Designing a minibinder against Tropinone reductase-like 3

The target is Tropinone reductase-like 3, from Mesangiospermae.

Target sequence: MYQMHNRGRIWLTRPFRKLDVIVSNAAVNPTVATILETKEQTLDKLWDINVKAAILLLQDAAPYLQKGSSVVIISSIAAYRPPASMGMYGVTKTALLGLTKALAAEMAPNTRVNCVAPSFVPTHFAKFITGDANLRREFEAKTLLSRLGTTQDMAAATAYLASDDAAYVTRETLVVAGGMQSRL

Starting binder sequence: MSLRKLRKLANEVFKLKAALAIIPDDDNDDEAVVFIFYPDDDDDDDDDIKVRVLRVRFDDDNDELIIEEL

Predicted starting complex, target first:
Amino acid sequence: MYQMHNRGRIWLTRPFRKLDVIVSNAAVNPTVATILETKEQTLDKLWDINVKAAILLLQDAAPYLQKGSSVVIISSIAAYRPPASMGMYGVTKTALLGLTKALAAEMAPNTRVNCVAPSFVPTHFAKFITGDANLRREFEAKTLLSRLGTTQDMAAATAYLASDDAAYVTRETLVVAGGMQSRL
Amino acid sequence: MSLRKLRKLANEVFKLKAALAIIPDDDNDDEAVVFIFYPDDDDDDDDDIKVRVLRVRFDDDNDELIIEEL
Repeated sequence: MYQMHNRGRIWLTRPFRKLDVIVSNAAVNPTVATILETKEQTLDKLWDINVKAAILLLQDAAPYLQKGSSVVIISSIAAYRPPASMGMYGVTKTALLGLTKALAAEMAPNTRVNCVAPSFVPTHFAKFITGDANLRREFEAKTLLSRLGTTQDMAAATAYLASDDAAYVTRETLVVAGGMQSRL
Repeated sequence: MSLRKLRKLANEVFKLKAALAIIPDDDNDDEAVVFIFYPDDDDDDDDDIKVRVLRVRFDDDNDELIIEEL
């Protein structure tokens, strides 16, 4: 179990400076309420899991990241255009855009840091969208490719940014949303 | 690590909504140690991130991942 007071222990079982790739995609969305009606406990959980845990993971991992390593932070299209009832989730994902920029500067030149901002995919996490036929069609219609993305679509973009093929790419956010409108 | 292998691991990250840390094996290009960090997404109260440590071997002949939890 990864807790703040146990953070450093998990790395003791491996040789130093061996980490090559980190993909940070742990997230929750426990709320169905507006921001103004969101309980403090829910705010704490969203912030702790979606933002703080990612920061703490990277703080603990950084001493072990080898030269030429890569970090890919997974945000969301919700950082740009949160759907109804996902406002606070969107706030936490917006924070990750800033985190990407700040960490890319701090961790250069040893480690590249980039972000992928995907649209919603049909997984358990996004079931309230993908399980509703009307919402699904609405989101599909907002894409230029006329379909929802898949985990394979997002994985391909993430793998590129993580690989040596992206050796000159850092501090970038790649929106992977089939052309759905964003601030890019 | 090769782009194909990274793609397989990244796909699991998106399926599980997890964070991933990869340590490639120095001597065997087909192996890595992978740390998986995921929230415990039960319906009760759970504020913790769980961690699993896996040894992964890429089986190119069968296009599979062979996984052993450490």

Every structure and change in binding described here is a computational prediction, not an experimental observation.

1. What happens when Y38->H is made in the second strand of the starting binder? The modelled interaction gets weaker. Neither the tyrosine nor the histidine keeps a lasting contact with the target, so the differences lie elsewhere. Binder A18 loses its backbone hydrogen bond with target N25, binder F35 leaves target I10, and binder I49 leaves target Y2. The tyrosine may help hold the binder in a shape that suits those contacts, though this is only an inference. The starting sequence remains the working design.

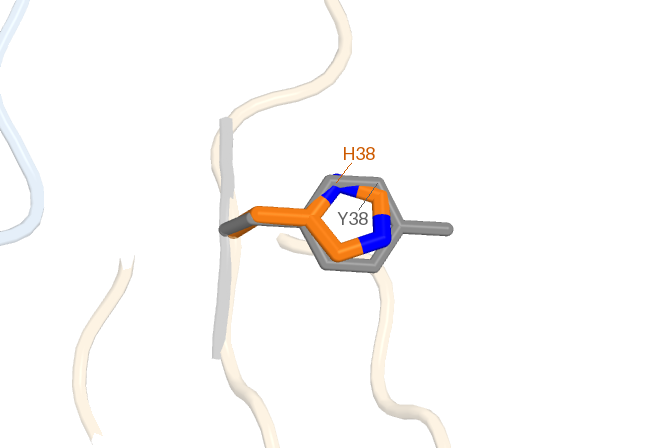
Y38->H, with the old side chain in gray and the new one in orange; target residues, blue in the close-ups, are too distant to be drawn here. Here and below, any dashes link polar atoms that lie close in one sampled model; the description keeps to bonds found in a majority of the models.

2. How does the binder fare with I23->E in its first strand? Predicted affinity increases. The isoleucine rests against target K18 and L19, in a loop rich in basic residues. The glutamate still lies against K18 and also forms a salt bridge with target R14, so charge pairing is a plausible source of the gain. Nearby packing shifts as well: binder A21 meets target L19, binder F35 trades target I10 and W11 for F16 and L19, and binder F37 moves off target W11. This variant becomes the working design, and E23 is carried forward.

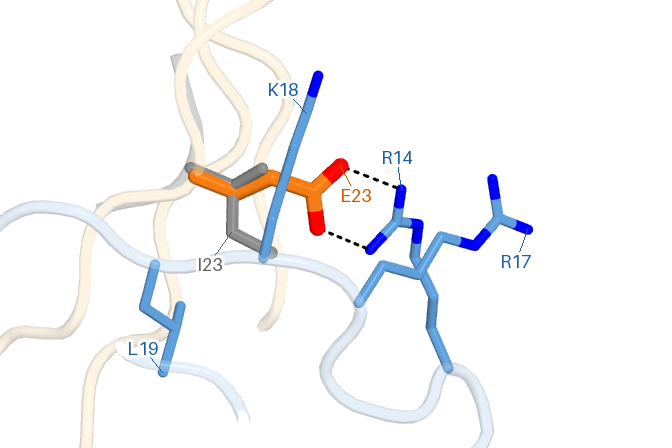
I23->E, shown with target R14, R17, K18 and L19.

3. What is the effect of A21->P together with E23->P, both in the first strand? The pair is strongly disfavored by the calculation. Binder A21 had touched target L19, while binder E23 paired with target R14 and leaned on K18. Neither proline holds a contact, and the binder settles in a different pose. Proline lacks a backbone amide hydrogen and fits poorly in a regular strand, so it may distort the segment that pairs with the target's backbone. That effect cannot be separated from the lost salt bridge, nor one proline from the other. Neither is kept.

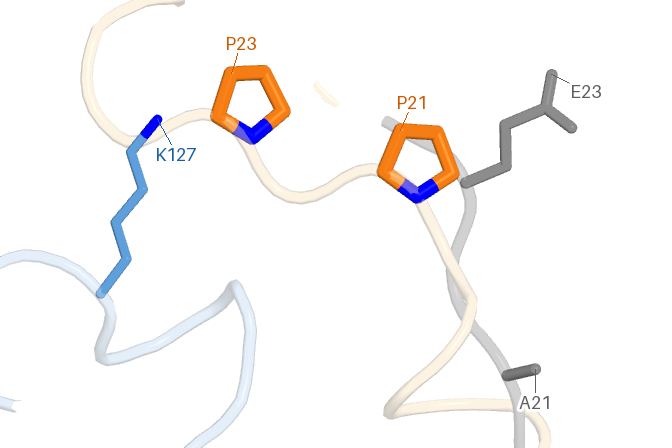
A21->P and E23->P with target K127, the earlier binder superimposed on the variant's pose.

4. Does V51->G, in the third strand, alter the prediction? The variant comes out about level with the working design. The valine sits against target L12, whereas the glycine only grazes target W11, and binder L6 also loses its contact with target V21. Since removing the side chain costs so little, its packing probably contributes little to the modelled interaction. The working design keeps V51.

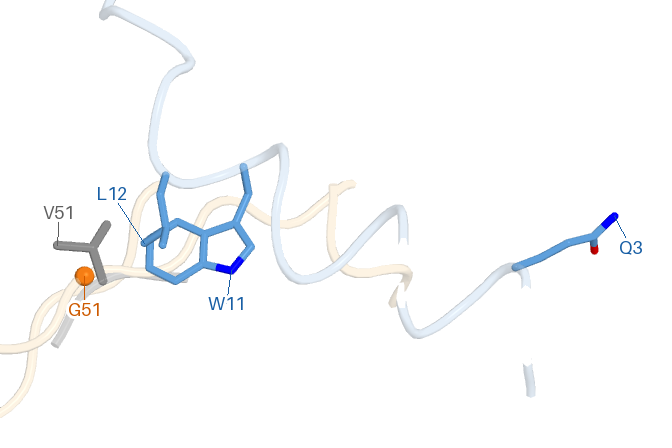
V51->G beside target Q3, W11 and L12.

5. What follows from F14->D in the binder's helix? Predicted affinity decreases sharply. The phenylalanine nestles among target N25, I74, T151, M154 and A155. The aspartate merely brushes T151, and the binder docks differently. A short, charged side chain is costly to bury and cannot cover the nonpolar surface that an aromatic ring does, which likely explains the loss. F14 stays.

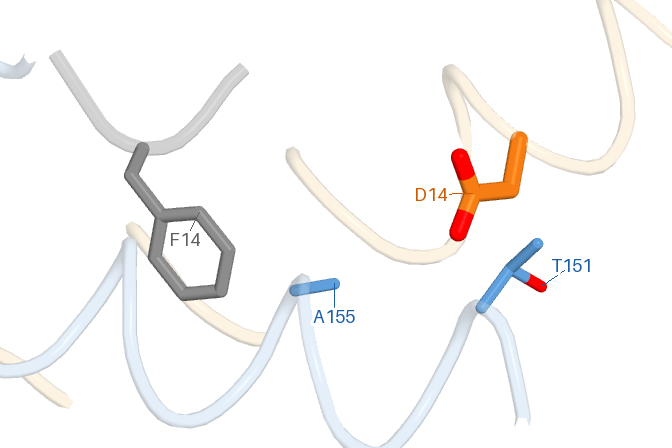
F14->D with target T151 and A155, the earlier binder overlaid on the variant's pose.

6. How do L20->I in the first strand and F37->H in the second perform together? The modelled interaction is essentially unchanged. Binder position 20 keeps both its backbone hydrogen bonding and its packing with target V23. At binder position 37, the histidine retains target L57 and touches I10 in place of F16, while binder A19 gains a contact with target S24. A more polar ring seems tolerable here, although the two substitutions could be offsetting each other. The pair is not adopted.

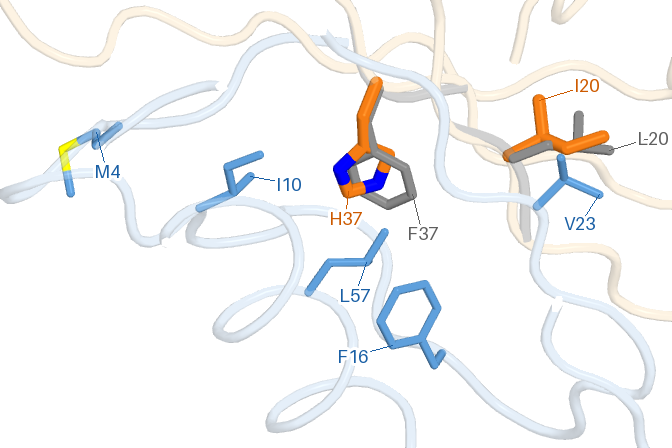
L20->I and F37->H among target M4, I10, F16, V23 and L57.

7. What does pairing I22->V in the first strand with F35->L in the second do? This variant comes out behind in the prediction. The valine preserves the isoleucine's backbone hydrogen bonds with target D20 and V21 and its packing against V21. The leucine keeps target F16 but exchanges L19 for L12. Binder A21 also leaves target L19, binder E23 stops packing against target K18, and binder N11 against target T151. New contacts join binder L3, E23 and P24 to target S163, the R17 backbone and K18, respectively. Poorer coverage of target L19 may be the cause, but this variant alone cannot assign the loss to either substitution. Both are dropped.

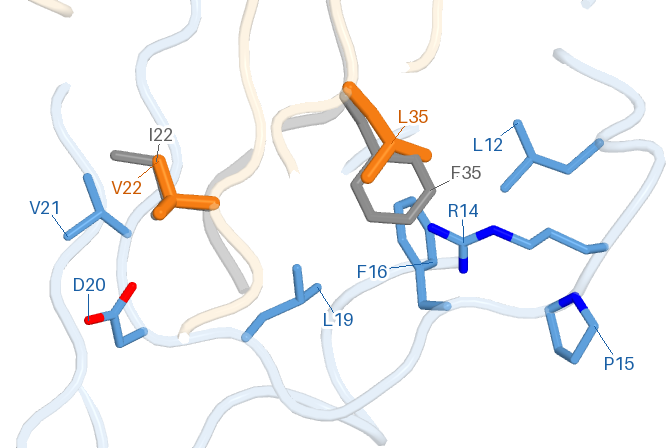
I22->V and F35->L with target L12, R14, P15, F16, L19, D20 and V21.

8. What comes of D48->E, in the binder's acidic loop? Predicted affinity stays about where it was. The aspartate has no persistent partner on the target, and the longer glutamate only just reaches target M4. Elsewhere, binder V53 loses touch with target R14. The result fits a peripheral position whose charge has not changed, and the working design is left as it is.

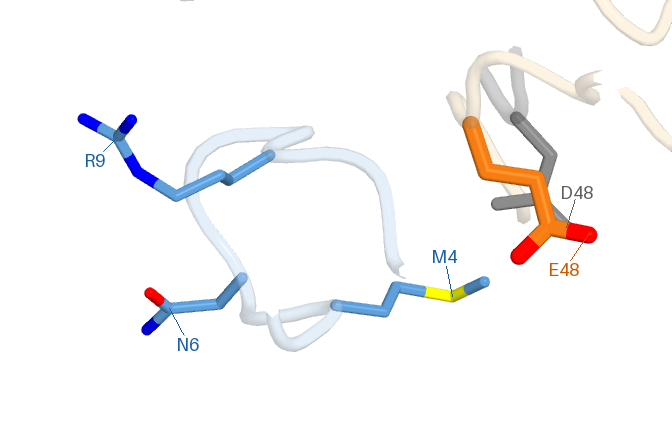
D48->E near target M4, N6 and R9.

9. How does the complex respond to K17->A, in the loop between the binder's helix and first strand? The substitution is predicted to destabilize the complex greatly. The lysine lies against target F125, whereas the alanine makes only glancing contact with target N25, and the binder adopts another pose. Lysine can offer an aromatic ring both a long hydrocarbon stem and a positive charge, and losing either could matter here. K17 is retained.

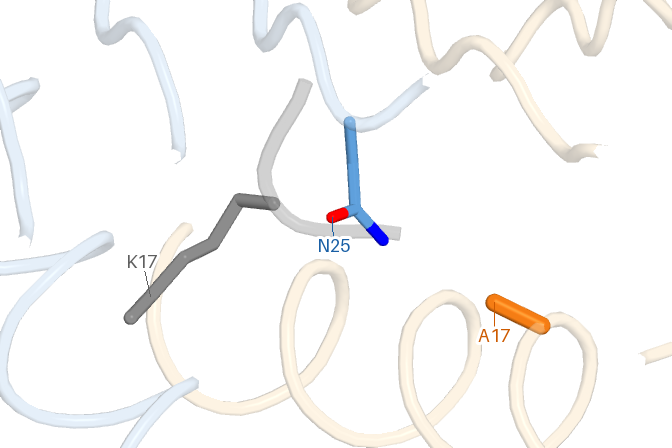
K17->A with target N25, the earlier binder aligned to the variant's pose.

10. What results from D45->Q and D47->N, both in the acidic loop? The calculation shows no real preference between this variant and the working design. Binder D45 gives up a salt bridge with target K45, and the glutamine scarcely reaches target Q41. Binder D47 had been close to the like charge of target D48, whereas the asparagine hydrogen-bonds to that residue and rests against it. Binder K50 also picks up target Q3. A lost attraction and a relieved repulsion may cancel, or both may be minor. Neither substitution is carried forward.

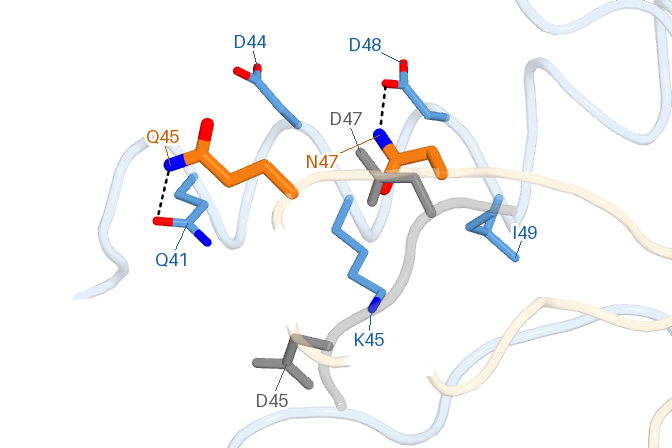
D45->Q and D47->N with target Q41, D44, K45, D48 and I49.

11. What does V51->S do in the third strand? It leaves the modelled interaction about as strong as before. Packing against target L12 gives way to a hydrogen bond from the serine to the backbone of target W11. Binder A19 gains target S24, and binder L6 loses target V21. With valine, glycine and serine faring alike, this position does not appear to need a hydrophobic side chain. V51 remains in the working design.

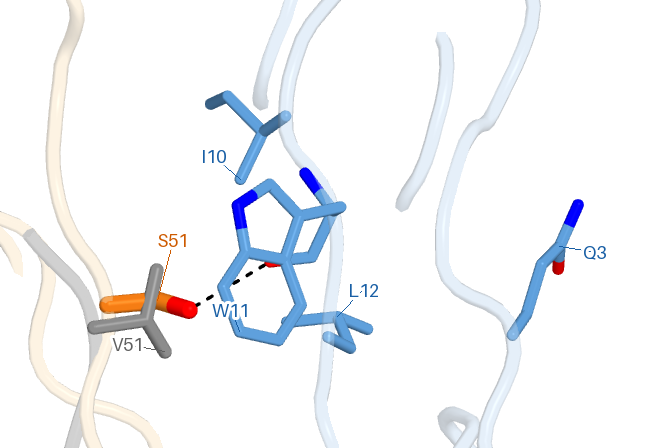
V51->S alongside target Q3, I10, W11 and L12.

12. Where does a variant with F14->M in the helix and V33->M in the second strand land? It comes out far behind in the prediction. Binder M14 only skims target T151 and Q152, without the ring's contacts to N25, I74, M154 and A155. The binder is repositioned, so its residue 33, formerly against target R14, now pairs backbone to backbone with target N25. Neither substitution is tested alone. Still, taken with F14->D, the result suggests that the site needs the ring's size and shape as well as its hydrophobicity. The variant is set aside.

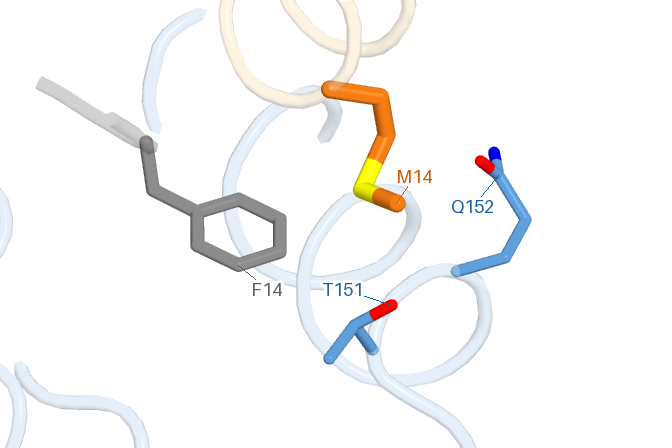
F14->M with target T151 and Q152, the earlier binder superimposed on the variant's pose.

13. What happens with I22->V by itself? Predicted affinity hardly moves. The valine makes the same backbone hydrogen bonds with target D20 and V21 and still touches V21, as might be expected of another branched residue that suits a strand. This points to F35->L, alone or in combination with the valine, as the likely cause of the loss in variant 7. The working design keeps I22.

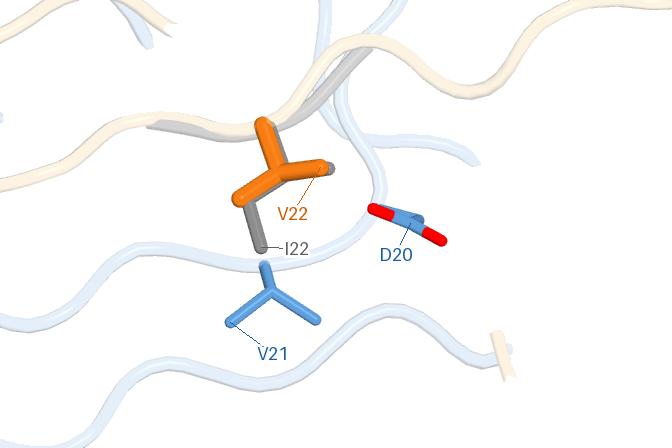
I22->V next to target D20 and V21.

14. How do the loop substitutions K17->L and I49->M fare together? The modelled interaction gets weaker. Binder L17 lacks the lysine's contact with target F125 and only grazes target N25. Binder I49 had rested on target M4 and the target's own I49, but the methionine finds no lasting partner, and the pose changes. Either substitution could be responsible. As with K17->A, however, replacing the lysine goes with a lost F125 contact and a repositioned binder, hinting that a nonpolar side chain is no stand-in for it. Neither change is kept.

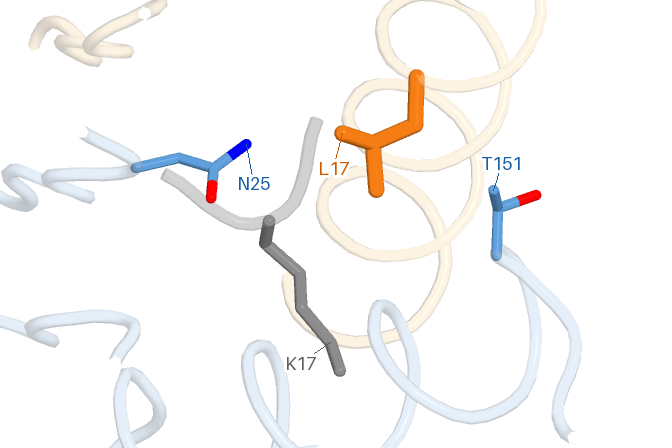
K17->L with target N25 and T151, the earlier binder overlaid on the variant's pose.

15. What is the effect of combining L20->I in the first strand with V33->I in the second? The pair is favored by the calculation. Binder I20 keeps its backbone hydrogen bonding with target V23 but no longer packs against it, and binder I33 lies against target R14 just as the valine did. Farther away, the backbone of binder M1 gains hydrogen bonds with target D20 and D164. Binder L6 and A10 lose target V21 and T158, respectively, and binder N11 loses its hydrogen bond to target T151. The local contacts do not explain the gain, which may reflect a small adjustment in how the binder sits. L20->I brought no gain alongside F37->H, but neither isoleucine is tested alone, so the credit belongs to the pair. This variant becomes the working design.

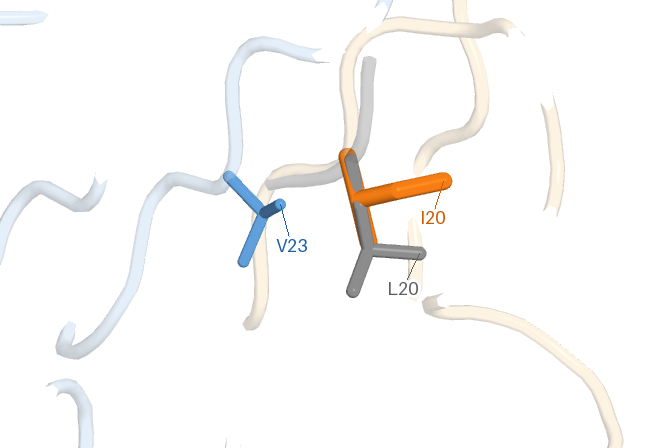
L20->I beside target V23.

16. What do E12->L in the helix and A18->N in the following loop bring about? They are predicted to destabilize the complex. Binder position 12 has no consistent target contact with either side chain. Binder A18 hydrogen-bonds through its backbone to target N25 and A26, and the asparagine keeps only the link to N25. The helix contacts shift too: binder F14 loses target V23 and A159, binder L3 trades target D165 for Y160, and binder L6 and V13 gain target V21 and V23, respectively. The larger residue at position 18 may disturb the loop, although E12->L could also contribute. The working design is unchanged.

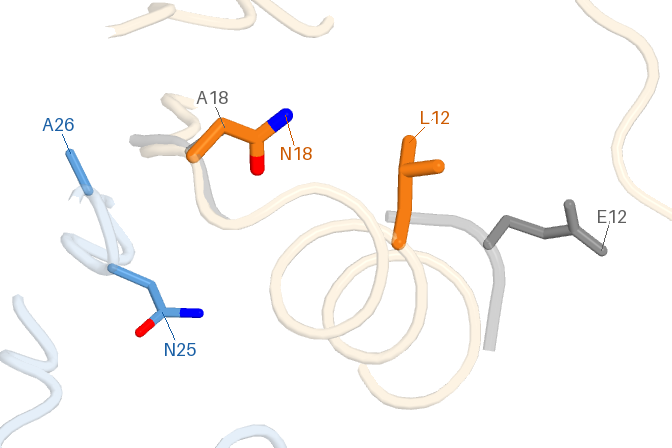
E12->L and A18->N, shown with target N25 and A26.

The best design overall is variant 15, which carries L20->I, I23->E and V33->I. It comes out far ahead of the starting binder in the prediction, and its interface is modelled with confidence.

Final binder sequence: MSLRKLRKLANEVFKLKAAIAIEPDDDNDDEAIVFIFYPDDDDDDDDDIKVRVLRVRFDDDNDELIIEEL

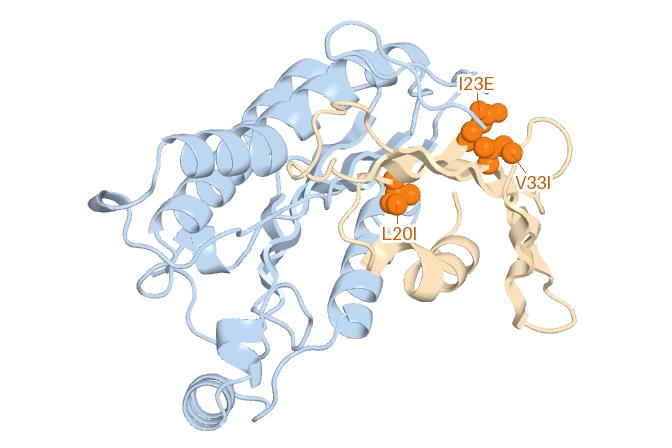
The whole final complex, with the target in pale blue, the binder in pale orange and the side chains from L20->I, I23->E and V33->I as orange spheres.

Against this target, the predictions favor a binder that pairs a strand with the target's strand and lays a helix beside it. Binder A18, I20 and I22 supply backbone hydrogen bonds along the target stretch from D20 to A26, and branched hydrophobic side chains suit positions 20 and 22. On the helix, binder L3, L6, A10 and F14 cover the surface around target A155, T158, A159 and A162. Phenylalanine is preferred at position 14, where both variants lacking it fall far behind. Lysine is preferred at binder position 17, against target F125.

At the target's basic loop, the calculation favors glutamate at binder position 23, pairing with target R14, the only gain traced to a single substitution. Isoleucines at binder positions 20 and 33 are favored together. Binder F35 and F37 cover the nonpolar patch of target L12, F16, L19 and L57; the phenylalanine at 35 appears worth keeping, while 37 seems to tolerate histidine.

The predictions argue against prolines in the first strand, aspartate at binder position 14, alanine at 17 and histidine at 38, even though that last position makes no lasting target contact. They also disfavor E12->L combined with A18->N. The substitutions tried at binder positions 45, 47, 48 and 51 leave predicted affinity about the same.